A phenylalanine on a β-strand, with tyrosines and valines for neighbors, marks the binding site on this target, a surface-adhesin E family protein from Noviherbaspirillum. Its partner here is a 67-residue minibinder.

Target sequence: MNITTPPPRHLGPTSLSVKALTCVAMLLLSHAVSAAPQDPQRGIDELYTQGQGEMSSAWRGAGKSHDAAVFVHTDRRRESDGRIAVWMHRELASVEYFEKEKPYHSIRERLLVDCKASRLGVADVAYYGERFAKGAVVGTVKSTSPDMTNPVPDTIEDQVLRNICAPKARQVPPQRQKQVPQ

Starting binder: MLSHAYLFVQEDDDGERAFVHLRGRFYPADLRDVDSAVVTLRRDGEPPIVVPRSEFAVGRNAEVEVR

A model of the two together, with the target as the first chain:
Amino acid sequence: MNITTPPPRHLGPTSLSVKALTCVAMLLLSHAVSAAPQDPQRGIDELYTQGQGEMSSAWRGAGKSHDAAVFVHTDRRRESDGRIAVWMHRELASVEYFEKEKPYHSIRERLLVDCKASRLGVADVAYYGERFAKGAVVGTVKSTSPDMTNPVPDTIEDQVLRNICAPKARQVPPQRQKQVPQ
Amino acid sequence: MLSHAYLFVQEDDDGERAFVHLRGRFYPADLRDVDSAVVTLRRDGEPPIVVPRSEFAVGRNAEVEVR
């Protein structure tokens, strides 16, 4: 069995036993493809548009960074200490590997927002194997005491902080949204 | 800030240690780097990478799980 040979050449029904043997090989081929010198960055504009259709309407477009399309969940949860929890989704332009082995295409972060101090921190990180968090979580990092910092002006994090901490937004859900129909 | 760059402080049986996750790679980090202006990332067989501390989201009492 030649793992370096592309899988598109093995199509026949006689590959049933090969298919049973190749569950690990499929993962290895994914790693090899993403590691090749021709690992083109996917179009972030396209991922941003696709994400608005692929994820539930509770995920709102939040912007684009140099390597990801970014979305923020509309749900807000007040923690017992008064901070507000909100989830952020990053859809990566290029596949990356958690612990060098597990591919992931998207990241979800639980942000904690302290409106009184104008600070934001990252409490949880989840790494998802498939596009738009459709696959399994391949790894997590959880922190009980994230550092709270004031985001750099004009970053996506700064925009999230300002949106969450606006007086009307904290008391009444905003009626003007960049969202698909309510 | 670098997209999805994280500095985590993990407590284990013998105390605290710091590590950095940058683009799927984990690097040991010096606890002094958590409060410094820069973080130097070192792994055997690789050149060091110097990154401003401000580029990382920081989490303390962190736990990592691989599934």

All structures and binding effects described here come from computation, not experiment.

The phenylalanine is the target's F98, and binder residues F26, V64 and V66 initially lie against it. The binder's last strands and tail, from V58 to R67, form backbone hydrogen bonds along the target segment from V138 to D147. Elsewhere, binder Y6 hydrogen-bonds to target E109, and binder H21 to target Y127. Each design mutates the best binder so far, called the baseline, and is compared with it.

## Design 1: H21F and G59L

With H21F and G59L, the binder is predicted to rank far above the starting design. F21 gives up the hydrogen bond to target Y127 but nestles among the target rings F98, Y104 and Y127. L59 reaches target V122 and S143, where glycine offered no side chain. Both plausibly bury nonpolar surface, though their contributions cannot be separated. This design becomes the baseline.

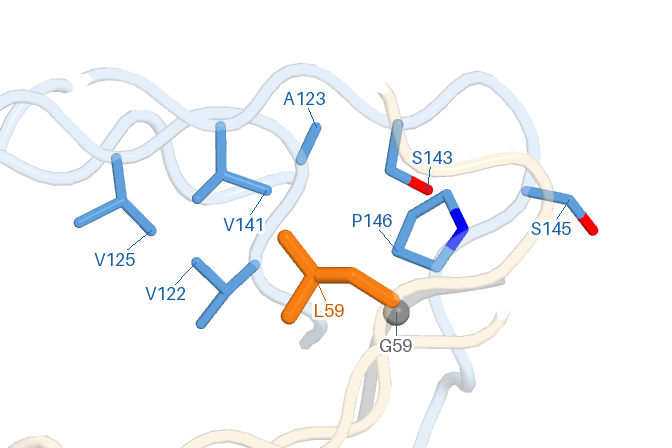
G59L near target V122, V141 and S143, with the old residue in gray, the new in orange and the target's in blue. Only one of the repeated predictions is pictured each time, with dashes for its possible hydrogen bonds; the description keeps to bonds found in a majority of the models.

## Design 2: V58D and A62E

Set against the baseline, the V58D and A62E variant is predicted to bind far more weakly. Previously, binder V58 paired its backbone with target D147, and A62 grazed target V141 through S143. The variant cannot be placed reliably, so repulsion between the new aspartate and target D147 is only a possibility. Neither mutation is kept.

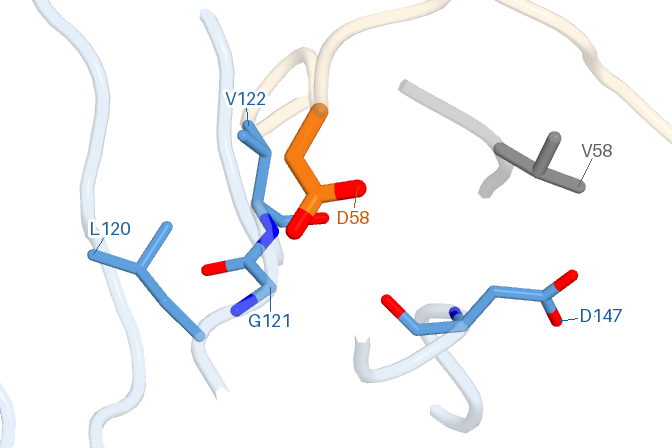
V58D near target V122 and D147, with the variant laid onto the baseline pose.

## Design 3: F21H and V58S

The binder is altered by F21H and V58S, and its modelled grip loosens greatly. H21 recovers the hydrogen bond to target Y127 but leaves target F98 and Y104. S58 retains the backbone pairing with target D147 and adds a hydrogen bond to it. Extra polar contacts apparently need not help, perhaps because they only replace bonds to water. Either mutation could be responsible, and the baseline stands.

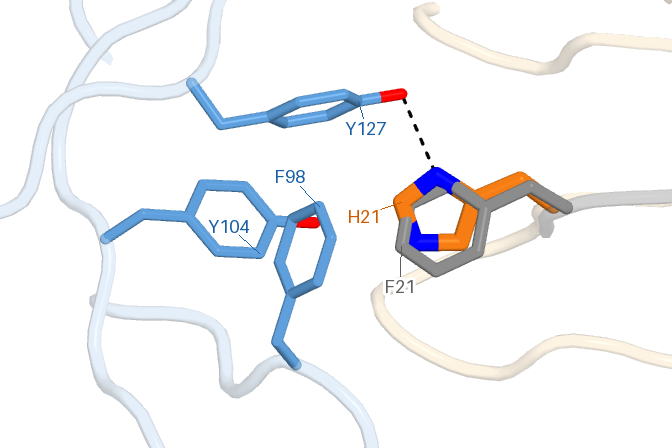
F21H beside target F98, Y104 and Y127.

## Design 4: F21P and E65R

When F21P and E65R are introduced, predicted binding is essentially unchanged. R65 preserves the backbone bond to target T140. P21 only brushes target Y127, and binder G24 loses its bond to target Y104. New contacts, from binder S3, H4 and Y6 to target S65, D67 and I107 respectively, may compensate. A ring at position 21 thus seems dispensable here, but neither mutation is adopted.

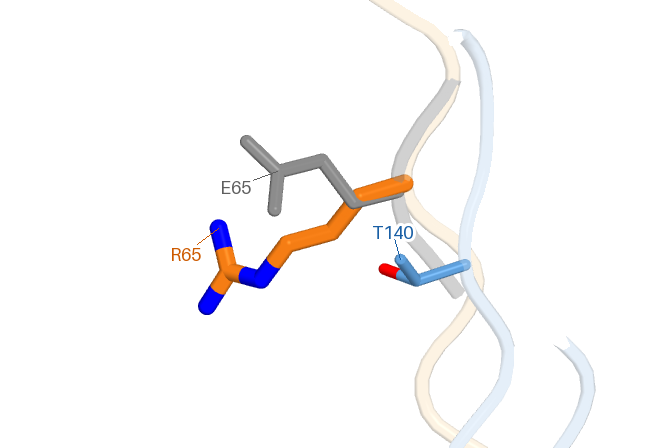
E65R beside target T140.

## Design 5: R23M and R43Q

Once R23M and R43Q are made, the computed interaction is about as strong as before. Binder loop residue 23 skims target E96, Y97 and Y104 in either form. Q43 forfeits a salt bridge to target E99, and the binder shifts position, suggesting that this bridge is not essential. The baseline remains.

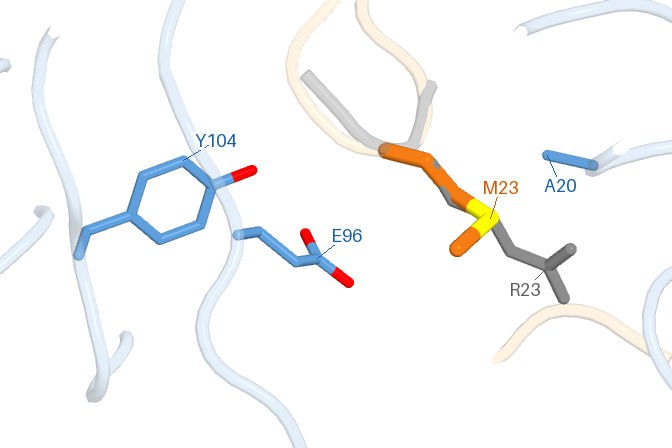
R23M near target A20, E96 and Y104, with the old binder laid onto the new pose.

## Design 6: Q10M and R67H

Predicted binding by the Q10M and R67H variant surpasses that of the baseline. Binder residue 10 makes no lasting target contact in either form. At the binder's C-terminus, H67 keeps the bonds to target K102 and V138 and adds one to the backbone of target V137. Binder H4 and R23 also settle against target E96. The added bond is a plausible cause, though untested alone. Both mutations enter the baseline.

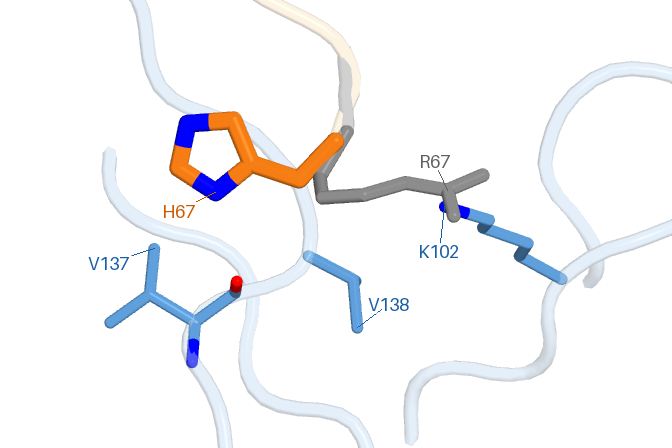
R67H beside target K102, V137 and V138.

## Design 7: Y6A and F21W

With Y6A and F21W, the binder is expected to rank far below the baseline. Shortening Y6 removes its hydrogen bond to target E109 and its contact with target V125. W21 still meets target F98 and Y127 and bonds to Y104, but the binder moves, and its G24 and F26 lose their bonds to target E99. The missing tyrosine, the bulkier ring or both may be at fault. Both mutations are discarded.

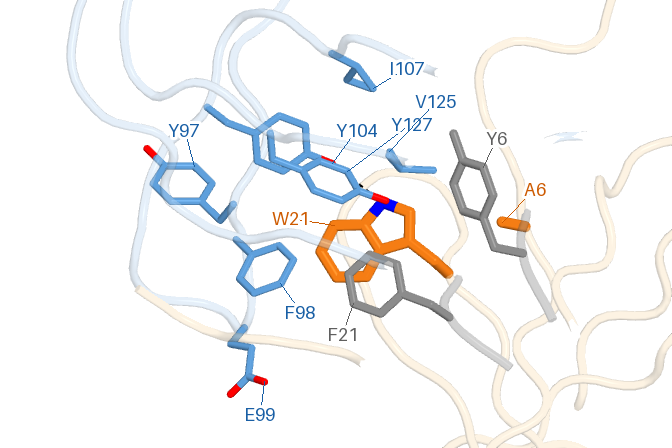
F21W and Y6A among target F98, E99, Y104, V125 and Y127.

## Design 8: F21L and E65Q

The F21L and E65Q variant and the baseline are predicted to bind about equally. L21 touches target F98 and Y127 as phenylalanine does, suggesting that an aliphatic side chain can serve this aromatic patch. Q65 maintains the backbone bond to target T140. Binder H67 loses its bond to target V137 without evident cost, which tempers the explanation of design 6. The baseline is retained.

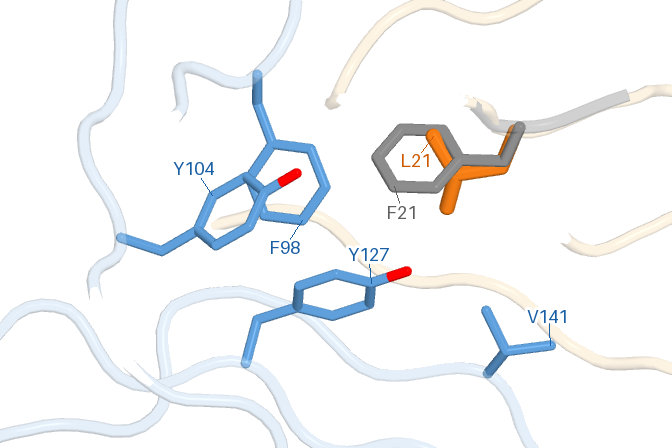
F21L among target F98, Y104, Y127 and V141.

## Design 9: M1F and V58Y

The mutations M1F and V58Y loosen the binder's predicted grip. F1 loses methionine's contact with target T155, which binder L2 takes over, and binder S3 loses its bond to target D67. Y58 meets target D147 just as valine does. These contacts do not clearly explain the decline, and neither mutation is kept.

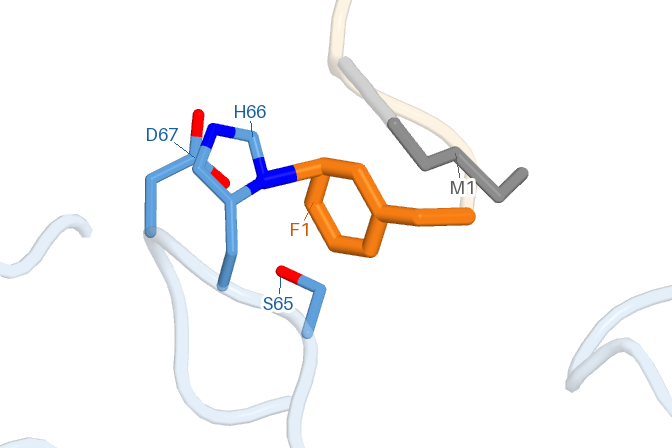
M1F near target S65, H66 and D67, with the old binder laid onto the new pose.

## Design 10: F26L and R53M

When F26L and R53M are introduced, computed binding stays much the same. Binder F26 had rested against target E99 and bonded to it through the backbone, while binder R53 formed a salt bridge with target D147. Neither replacement holds a consistent contact, and the pose changes. The contacts do not reveal why this costs so little. The baseline stands.

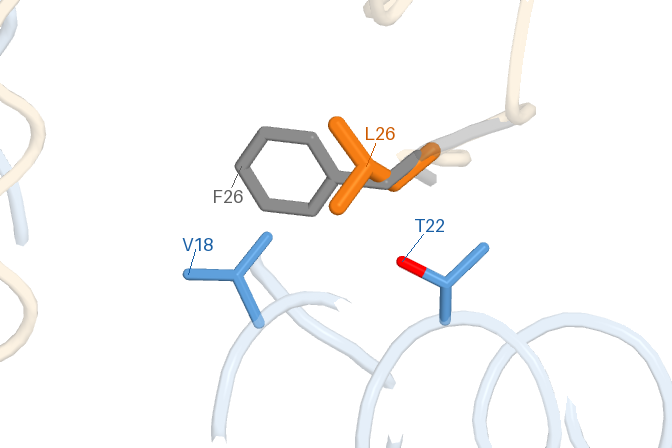
F26L near target V18 and T22, with the old binder laid onto the new pose.

## Design 11: H4R and I49L

Once H4R and I49L are made, the predicted interaction is strengthened. Binder H4 lay against target L92, E96 and I107. The longer, positive R4 instead forms salt bridges with target E109 and E157, and its backbone bonds to target D67. These acidic partners apparently outweigh the like charge of nearby target R90. Binder residue 49 has no stable target contact either way, so R4 is the likelier cause, although it is not isolated. Both mutations join the baseline.

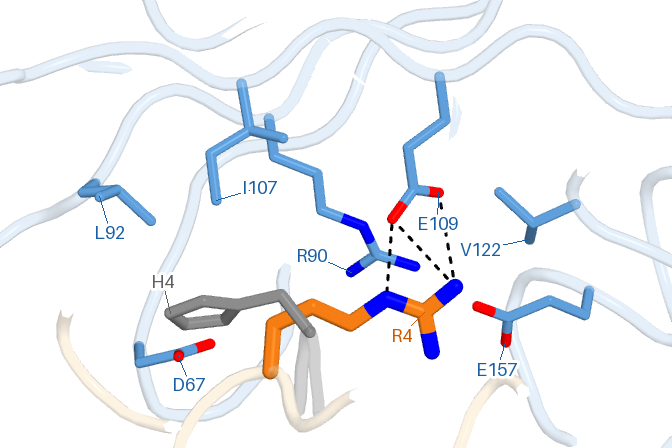
H4R among target D67, R90, E109 and E157.

## Design 12: F21W and V34L

Modelled binding by the F21W and V34L variant falls far behind the baseline. W21 bonds to target Y104 and still touches F98, but leaves Y127. The binder shifts, and its N-terminus loses contacts with target H66 and D67. In the binder's helix, V34 scarcely reached target D147, and L34 finds no regular partner. A second large loss involving tryptophan suggests that it is too bulky here, though neither case isolates it. Both mutations are dropped.

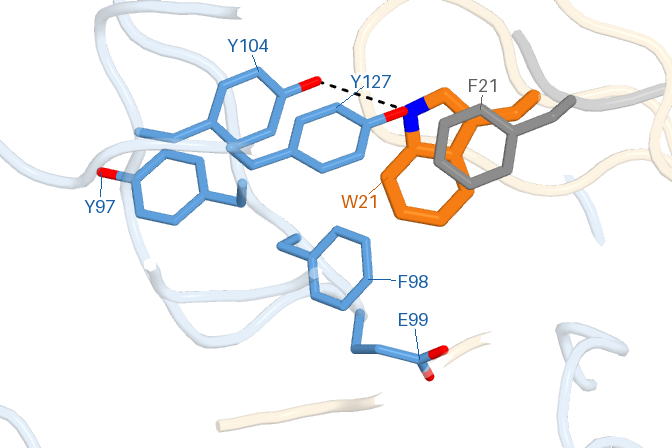
F21W among target F98, Y104 and Y127.

## Design 13: R23K and E65M

With R23K and E65M, the binder is predicted to rank alongside the baseline. K23 conserves both the positive charge and the contact with target E96. M65 bonds to target T140 through the backbone, which probably explains why such different side chains are tolerated there. The baseline is unchanged.

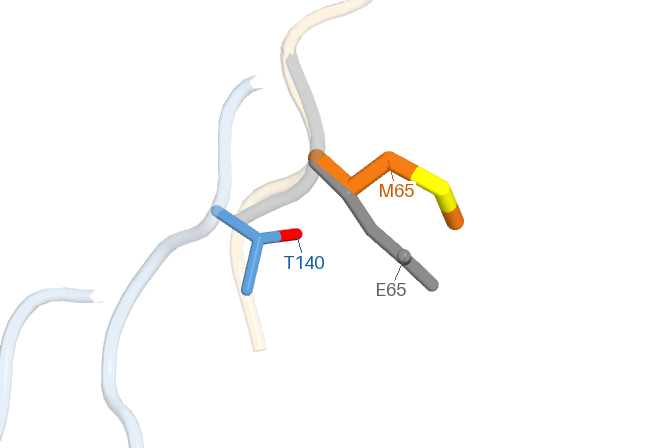
E65M beside target T140.

## Design 14: M1H and R60S

Compared with the baseline, the M1H and R60S variant is expected to bind much more weakly. H1 still touches target H66. S60 keeps the backbone bonds to target S143 and S145 but loses arginine's packing and salt bridge with target D147. The binder shifts, and its L2 loses a bond to target H66. The missing charge pair is the likeliest explanation, though M1H may contribute. Neither mutation is retained.

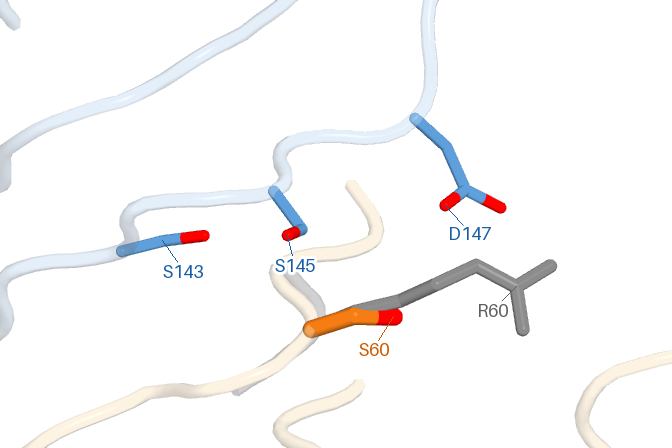
R60S beside target S143, S145 and D147.

## Design 15: L59K and E63D

The binder is altered by L59K and E63D, and its computed grip loosens sharply. In the baseline, binder L59 covers target V122 and S143, and binder E63 pairs with the backbone of target K142. No dependable pose emerges for the variant. Lysine would bring charge to a nonpolar contact, and aspartate generally suits strands poorly, so either could do harm. The baseline stays.

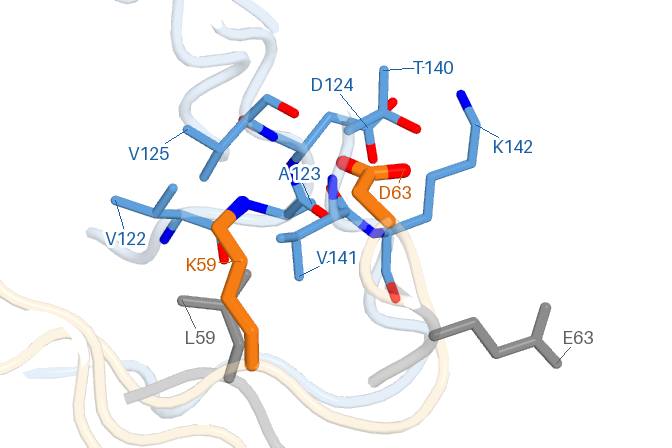
L59K and E63D near target V122, V141 and K142, with the variant laid onto the baseline pose.

## Design 16: A57E and L59D

When A57E and L59D are introduced, predicted binding is greatly weakened. Both original residues lie against target V122, and the variant's placement is too uncertain to assign contacts. Since designs with either charge at binder position 59 fare badly, the cost of burying a charge seems a better explanation than its sign. Neither mutation is kept.

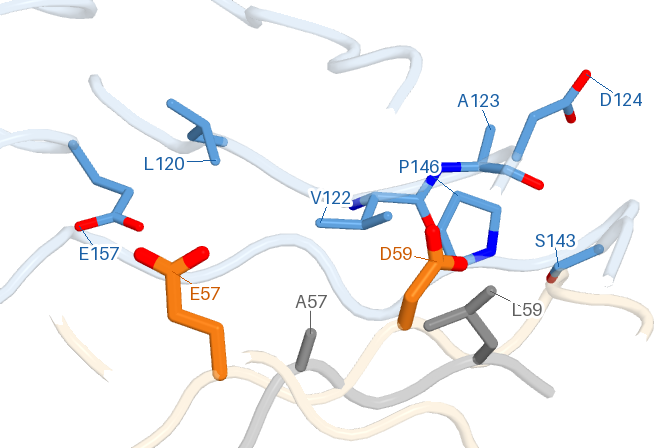
L59D and A57E near target V122, D124 and S143, with the variant laid onto the baseline pose.

## Design 17: G24P and E65I

Once G24P and E65I are made, the modelled interaction is severely undermined. I65 keeps the backbone bond to target T140, but P24 loses glycine's bonds to target E99 and Y104. The binder moves, and its F21 leaves target F98. Proline lacks an amide hydrogen and restricts loop shape, making it the stronger suspect. Binder R23 gains salt bridges to target D67 and E96 without rescuing the design, so the baseline holds.

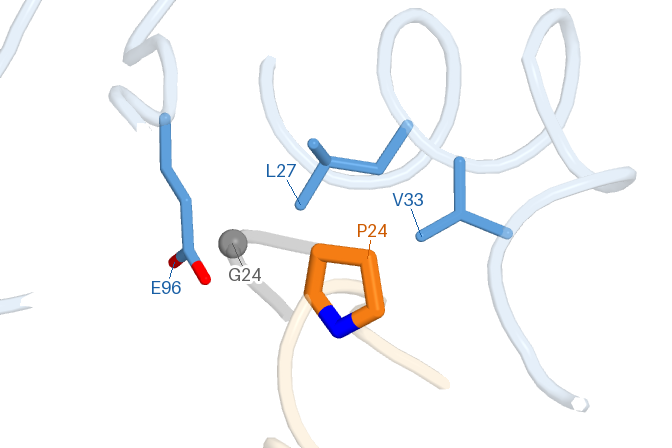
G24P near target L27, V33 and E96, with the old binder laid onto the new pose.

## What the target favors

The best design overall is design 11, which carries H4R, Q10M, H21F, I49L, G59L and R67H. It is predicted to bind far better than the starting binder, and its interface is modelled with confidence.

Final binder: MLSRAYLFVMEDDDGERAFVFLRGRFYPADLRDVDSAVVTLRRDGEPPLVVPRSEFAVLRNAEVEVH

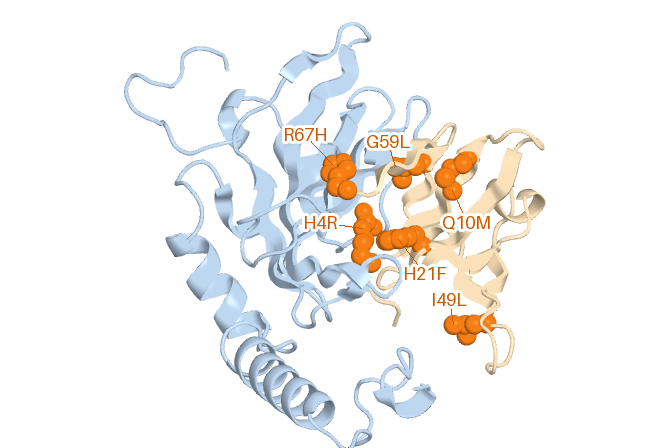
The final complex, with the target in pale blue, the binder in pale orange and side chains that differ from the start as orange spheres.

The predictions favor a binder whose residues 58 to 67 pair with the target backbone from V138 to D147, supported by nonpolar side chains: leucine at 59 against target V122, and phenylalanine or leucine at 21 against target F98 and Y127. They also favor arginine at binder position 4 for target E109 and E157, and at 60 for target D147. The better designs retain the binder's Y6, G24 and V58, and carry histidine at 67. Binder positions 23 and 65 appear comparatively free to vary.

Because mutations come in pairs, individual effects remain inferences. On that understanding, the predictions argue against charge at binder positions 57 to 59, tryptophan or histidine at 21, proline at 24, replacement of V58, and short side chains at 6 or 60.